# Shaping a nanobody against ester cyclase

A phenylalanine on a helix of ester cyclase offers a broad aromatic surface, and the starting nanobody gathers its second complementarity-determining region (CDR2) around it. The site also includes aliphatic side chains, a methionine-bearing loop and a glycine-rich stretch.

Target sequence: MTATEKNKAVTRRFWEEVFNGRELSLIDELFTTDWVYHGVGGQKIYGLKGLKQFLTDYYTAFPDIQVKVENLIAEGDKVVSHVISHGTHKGELMGIAPTGKQVTVPVICISRFEGDKIVEDWEIIDLFGMLQQLDVIPSPGQK

Starting nanobody: DVQLVESGGGLVQPGGSLRLSCAASESDYDINTLAWYRQGPGEQRELVAVIDESGRTAYADSVKGRFTISRDNAKNMVYLLMSNLRPEDTAVYYCNRLFWGPWGQGTQVTVSS

This is the structural model for those sequences.
């Protein structure tokens, strides 16, 4: 198995087993201890305690959240994930009280590998689309 | 870490205007998305306006057309210009980076005749 094939397999295990399966104990197997995240709003998260807390915060806001992996593309030491997240807003998110609305949010994530583990992630989400679906800002074409 | 401090609140008559400011405590202003929120007496905090790193903006329906969020990256400042103010705009106003806590003290806006 090539390095890129191995990296894609690790990335798929993260989305399917850790994120969807809630198996947070696997994080120590898939990620380096000096892992760094770069995300929405300039958010940075350092280390695996931070990653576990980050996922837990999402599960609190969207207890039913699941992702569908649309595509994984690997080159060199990086894997690009295109995933579609689905969830129901049942806990506080970004200072917004639960709305009960369902959201579908596309996500692009770039994971950098060191050896066979993820050492760094960059994430972009359709933030304005999510806020529109939560009905906290107007949707396009809404009268 | 960068601290965000709100200012510019006060007492204003209905129909009046006010400009709120949000200042970063450090010169290396690296905020991709920043939002204004407000919390009225006994109410939940609500999103008012958001601006991203490219300057794209969005507003809650309750303030659209009356409020304008803007940023000045050279001064490390974000502003909320509030026009045609109404009594229901009375609240403590907060600025924050999305996905971030804790909240600052905010700045009080009171719209009263």
């Amino acid at each position: 198995m090539t390095a890129t094939e191995k990296n894609k397999a690790v990335t798929r295990r993260f989305w399917e087993e850790v994120f969807n399966g809630r198996e947070l104990s696997l994080i120590d197997e898939l990620f380096t201890t000096d892992w760094v995240y770069h995300g929405v709003g300039g958010q940075k998260i350092y280390g695996l305690k931070g990653l576990k807390q980050f996922l837990t915060d999402y599960y609190t806001a969207f207890p039913d959240i699941q992702v569908k992996v649309e595509n994984l593309i690997a080159e060199g030491d990086k894997v690009v994930s295109h995933v579609i997240s689905h969830g129901t807003h049942k806990g506080e998110l970004m200072g917004i009280a639960p709305t009960g609305k369902q959201v579908t949010v596309p996500v692009i994530c770039i994971s950098r590998f060191e050896g066979d583990k993820i050492v760094e992630d960059w994430e972009i989400i359709d933030l304005f689309g999510m806020l529109q679906q939560l009905d906290v800002i107007p949707s396009p074409g809404q009268k | 870490d960068v601290q965000l401090v709100e200012s510019g609140g006060g007492l204003v008559q209905p129909g009046g205007s006010l400009r709120l400011s949000c200042a970063a405590s450090e010169s290396d202003y690296d905020i991709n998305t920043l939002a204004w929120y407000r919390q009225g007496p006994g109410e939940q905090r609500e999103l008012v306006a958001v601006i991203d790193e490219s300057g794209r903006t969005a507003y809650a329906d309750s303030v659209k057309g009356r409020f304008t969020i803007s940023r000045d990256n050279a001064k490390n400042m974000v502003y909320l210009l509030m026009s045609n103010l109404r009594p229901e705009d009375t609240a403590v106003y907060y600025c924050n980076r999305l996905f971030w806590g804790p909240w600052g003290q905010g700045t009080q806006v009171t719209v009263s005749s």

All structures and outcomes here come from comparing computer-predicted interfaces, and none is measured. Residues are numbered sequentially along each chain, without an antibody numbering scheme.

At the start, the nanobody's V50, D52, R56 and A58 surround that phenylalanine, F128. In CDR1, N32 lies against the target's G41 and G42, while CDR3 covers the target's V40, Q43, M94 and L127. From the framework, Y37 forms a hydrogen bond to the backbone of target M94. Each design is built from and compared with the best so far, called the parent.

## 1. Positions 58 and 99

The first design combines A to M at position 58 in CDR2 with F to Y at position 99 in CDR3. Predicted binding is much weaker. In the parent, A58 rests against the target's F128 and I137, and F99 against its V40 and M94, but the variant cannot be placed reliably. Methionine may be too long, or the tyrosine hydroxyl may suit its nonpolar surroundings poorly; the pair leaves the cause open.

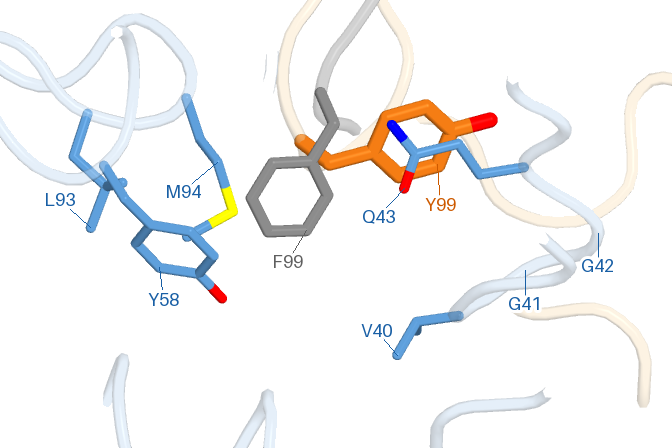
F to Y at position 99, with the old side chain gray, the new one orange and target residues including V40, L93 and M94 blue. In every panel, a dashed line is a polar contact in that particular model; the discussion ignores those that don't recur across predictions.

## 2. Positions 33 and 97

With T to D at position 33 in CDR1 and R to K at position 97 in CDR3, the modelled interface deteriorates. Like the threonine, D33 only grazes the target. K97 settles against target G41, while the nanobody's N32 loses its packing there. A carboxylate beside this uncharged patch may be costly, although neither mutation is tested alone.

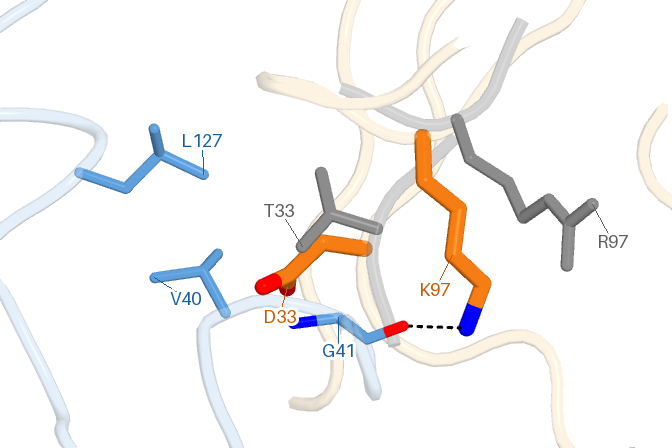
T to D at position 33 and R to K at position 97, with the target's V40, G41 and L127.

## 3. Position 30

Changing D to N at position 30 in CDR1 is predicted to be tolerated, with no clear gain, so the parent stays. The aspartate has no lasting contact, and the neutral amide merely brushes the target's G41 and G42. Elsewhere, the nanobody's F99 reaches target I125, and its W100 reaches target F54 and Y58. Extra contacts do not necessarily make a better design.

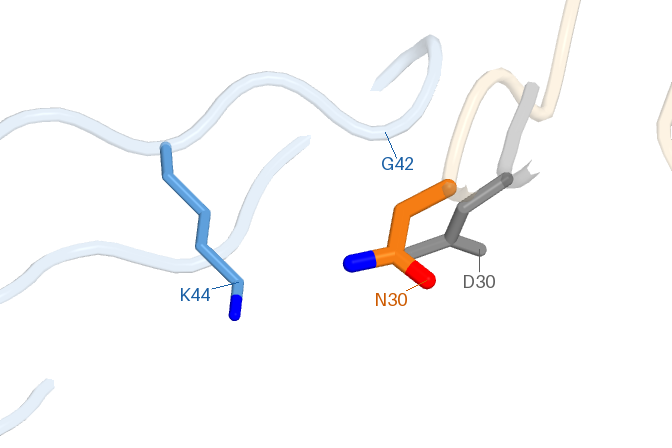
D to N at position 30, with the target's G42 and K44.

## 4. Position 50

After V to A at position 50 in CDR2, the nanobody is far less likely to bind, by the model. Valine presses against target F128, whereas the alanine variant finds no dependable binding arrangement. Removing the valine's methyl groups probably takes away hydrophobic support for the ring.

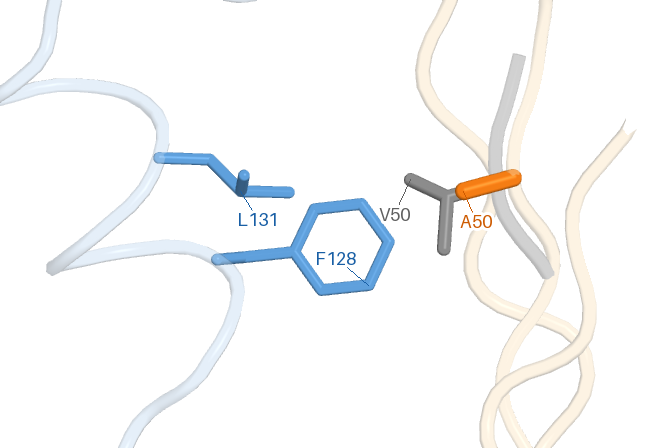
V to A at position 50, with the target's F128 and L131.

## 5. Positions 33 and 52

This design pairs T to R at position 33 in CDR1 with D to F at position 52 in CDR2, and the modelled interaction gets much weaker. The parent's T33 lightly touches target G41 and L127, and its D52 lies against target F128. With both side chains enlarged, the nanobody's placement becomes uncertain. Crowding at either position is plausible.

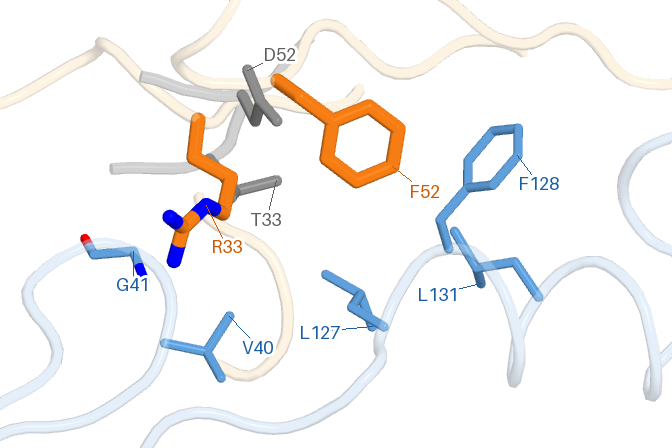
T to R at position 33 and D to F at position 52, with target residues including G41, L127 and F128.

## 6. Position 52

On its own, D to L at position 52 is predicted to be damaging. Leucine seems a natural partner for an aromatic ring, and it meets target F128 as aspartate does, so the contacts do not explain the loss. Aspartate's smaller size or polarity may help CDR2 hold its shape.

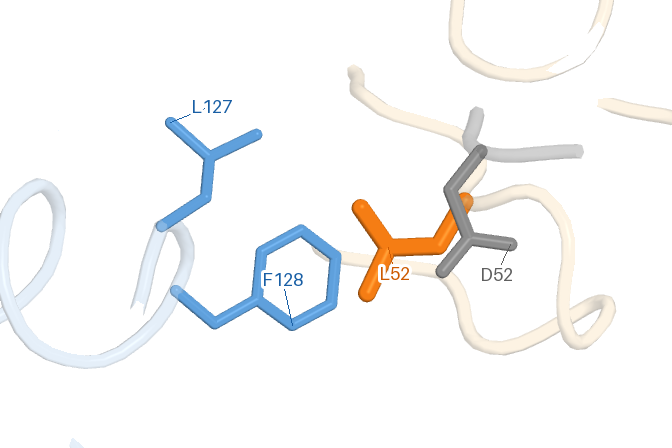
D to L at position 52, with the target's L127 and F128.

## 7. Position 58

The mutation is A to V at position 58, and the modelled interface deteriorates sharply. Alanine fits against the target's F128 and I137, but valine leaves no trustworthy complex. Together with the methionine in design 1, this suggests that there is room for only a small side chain.

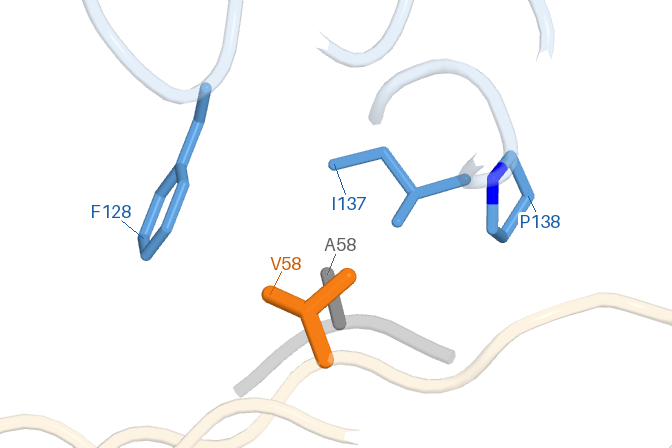
A to V at position 58, with the target's F128, I137 and P138.

## 8. Positions 32 and 33

In CDR1, N to L at position 32 and T to H at position 33 leave predicted binding about the same, and neither is kept. H33 sits more closely against target G41 and L127 than threonine does, and the nanobody's F99 picks up target I125. However, L32 only skims target G41, where asparagine lies against both G41 and G42. The gains and losses may cancel.

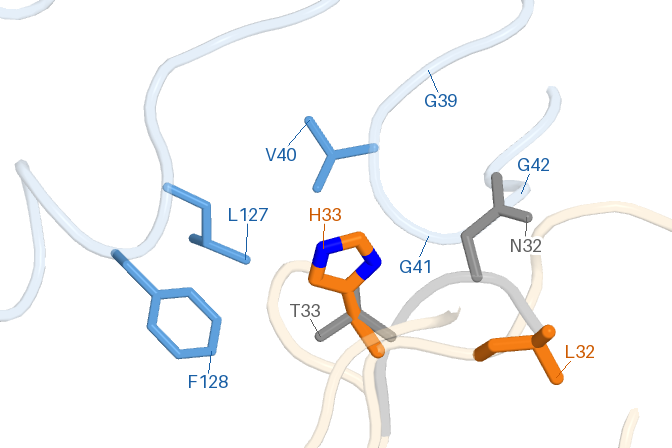
N to L at position 32 and T to H at position 33, with target residues including G41, G42 and L127.

## 9. Position 56

With R to W at position 56 in CDR2, predicted binding is weaker. Arginine lies against target F128, while the tryptophan variant has no well-defined position on the target. A flexible chain may follow the ring more easily than a rigid indole can.

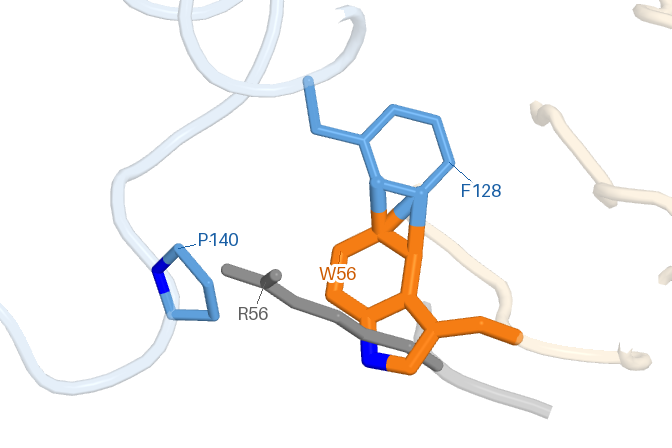
R to W at position 56, with the target's F128 and P140.

## 10. Position 57

With T to I at position 57 in CDR2, the modelled interaction gets stronger, and this design becomes the parent. Both residues only graze target F128, so direct contacts give no explanation. Isoleucine keeps threonine's beta branching and may steady the segment between the nanobody's R56 and A58.

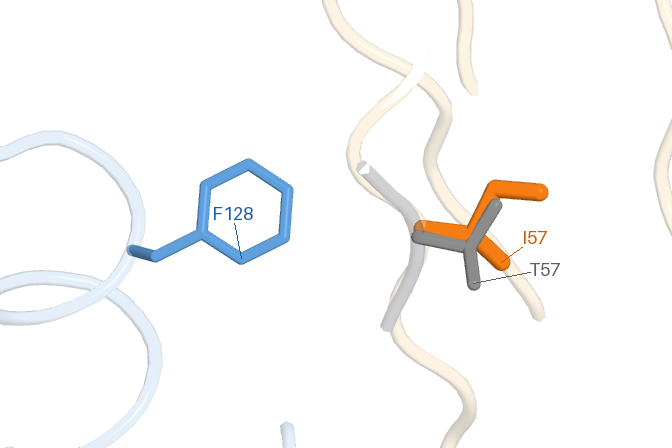
T to I at position 57, with the target's F128.

## 11. Positions 98 and 99

In CDR3, L to I at position 98 and F to M at position 99 are predicted to be tolerated, without enough benefit to replace the parent. I98 adds contact with target M94 while retaining L127. M99 keeps the target's V40 and M94 but gives up L127, and framework L47 loses target V136. This patch appears to accept different hydrophobic shapes.

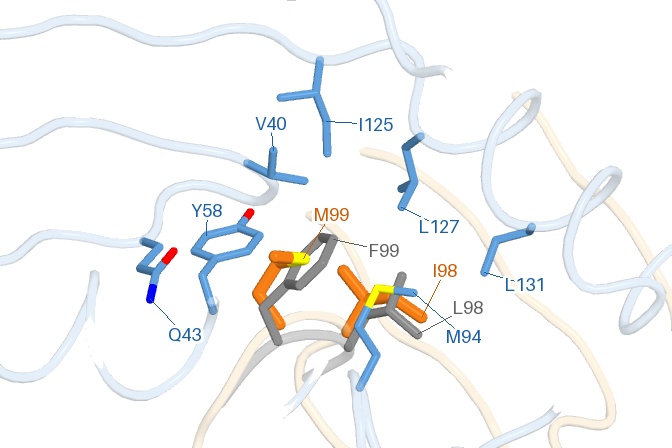
L to I at position 98 and F to M at position 99, with target residues including V40, M94 and L127.

## 12. Positions 32 and 98

Combining N to Y at position 32 in CDR1 with L to I at position 98 in CDR3 makes the nanobody more likely to bind, by the model. Both mutations carry forward. The parent's N32 just brushes target G41, whereas Y32 rests on G42, and the nanobody's T33 gains a backbone-to-backbone hydrogen bond with target G41. Glycine leaves the main chain exposed, which can suit a flat ring.

Position 98 trades packing against target L127 for light contact with M94 and L127. Tyrosine therefore looks the likelier contributor, but it is never tested alone.

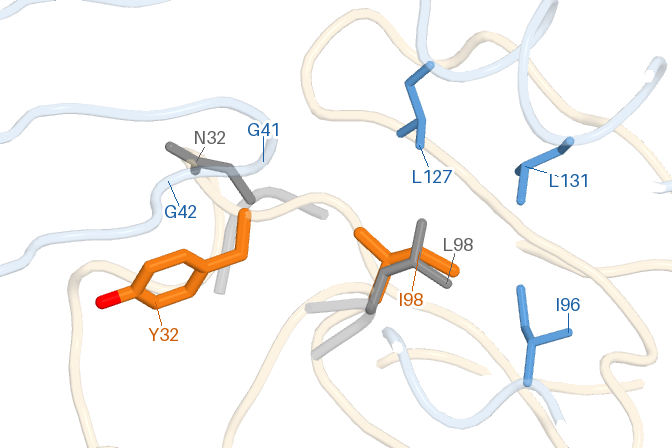
N to Y at position 32 and L to I at position 98, with target residues including G41, G42 and L127.

## 13. Positions 31 and 101

Together, I to E at position 31 in CDR1 and G to K at position 101 in CDR3 are predicted to be advantageous, and both enter the parent. I31 only skims the target's G41, G42 and K44, while E31 forms a salt bridge with K44. G101 has no persistent contact, while K101 forms a salt bridge with target D57. The nanobody's F99 also exchanges target L127 for L93. Charge pairing plausibly explains the gain, though each mutation's share is unknown.

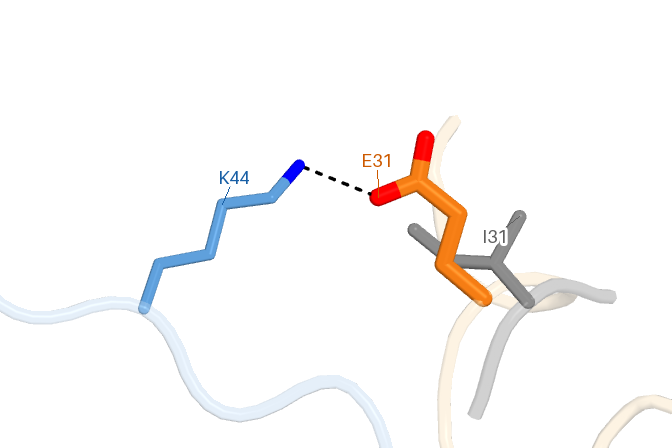
I to E at position 31, with the target's K44.

## 14. Positions 50 and 59

When CDR2 receives V to D at position 50 and Y to I at position 59, the modelled interaction gets far weaker. The parent's V50 supports target F128, and its Y59 lightly touches target I137 and P138. The variant yields no reliable complex. Burying a charge against F128 is a likely cause, consistent with the sensitivity seen in design 4, but position 59 may contribute.

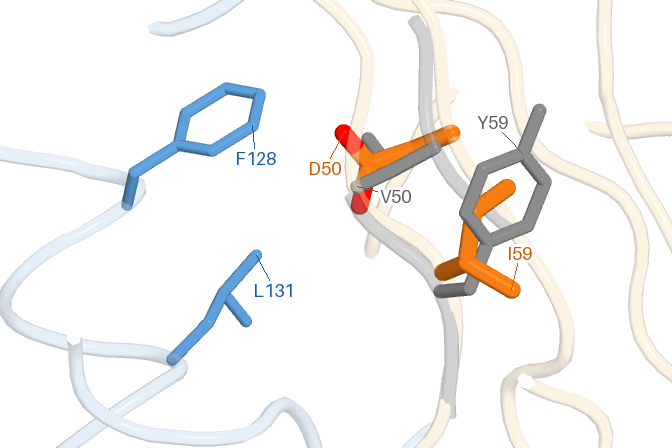
V to D at position 50 and Y to I at position 59, overlaid on the parent's pose, with the target's F128 and L131.

## 15. Positions 30 and 56

Changing D to E at position 30 in CDR1 and R to K at position 56 in CDR2 leaves the modelled interface about as good as before, and the parent is retained. Neither acid at position 30 engages the target consistently. K56 meets target F128 as arginine does, suggesting that another long, flexible, positive side chain can serve.

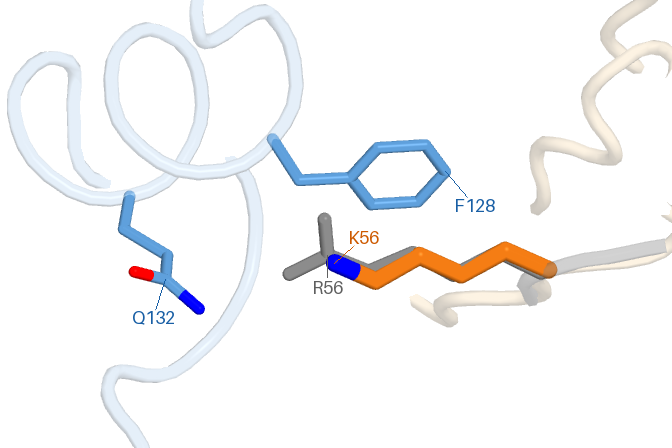
R to K at position 56, with the target's F128 and Q132.

## The resulting nanobody

The best overall is design 13: DVQLVESGGGLVQPGGSLRLSCAASESDYDEYTLAWYRQGPGEQRELVAVIDESGRIAYADSVKGRFTISRDNAKNMVYLLMSNLRPEDTAVYYCNRIFWKPWGQGTQVTVSS

It carries I to E at position 31, N to Y at position 32, T to I at position 57, L to I at position 98 and G to K at position 101. Its predicted binding is much stronger than that of the starting nanobody, and its interface is modelled with confidence.

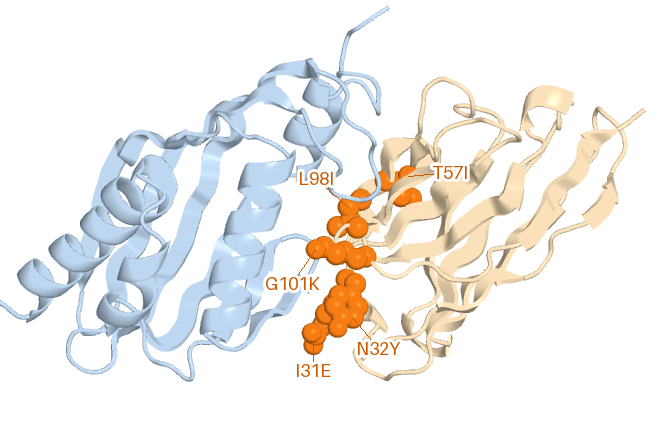
The whole final complex, with the target pale blue, the nanobody pale orange and side chains that differ from the start as orange spheres.

## What this target wants from a binder

Around the target's F128, the predictions favor preserving the fit of CDR2: hydrophobic valine at 50, aspartate at 52, flexible arginine or lysine at 56 and small alanine at 58. They also prefer isoleucine at 57, perhaps for an indirect reason.

At the target's V40 and M94, the favored designs keep hydrophobic side chains at binder positions 98 and 99, with some latitude in shape. Framework Y37 and W103 lie against the target's M94–G95 loop, although neither is varied. The gains in CDR1 and CDR3 come as pairs: aromatic Y32 over the target's glycines together with I98, and acidic E31 together with basic K101, facing the target's K44 and D57 respectively.

The predictions argue against shrinking binder position 50, enlarging 58, or placing bulky hydrophobic residues at 52 or 56. Charges at 33 and 50 are also suspect, though they appear only alongside other mutations. Overall, the model favors keeping the side chains that cradle the phenylalanine and adding complementary shape and charge elsewhere in the site.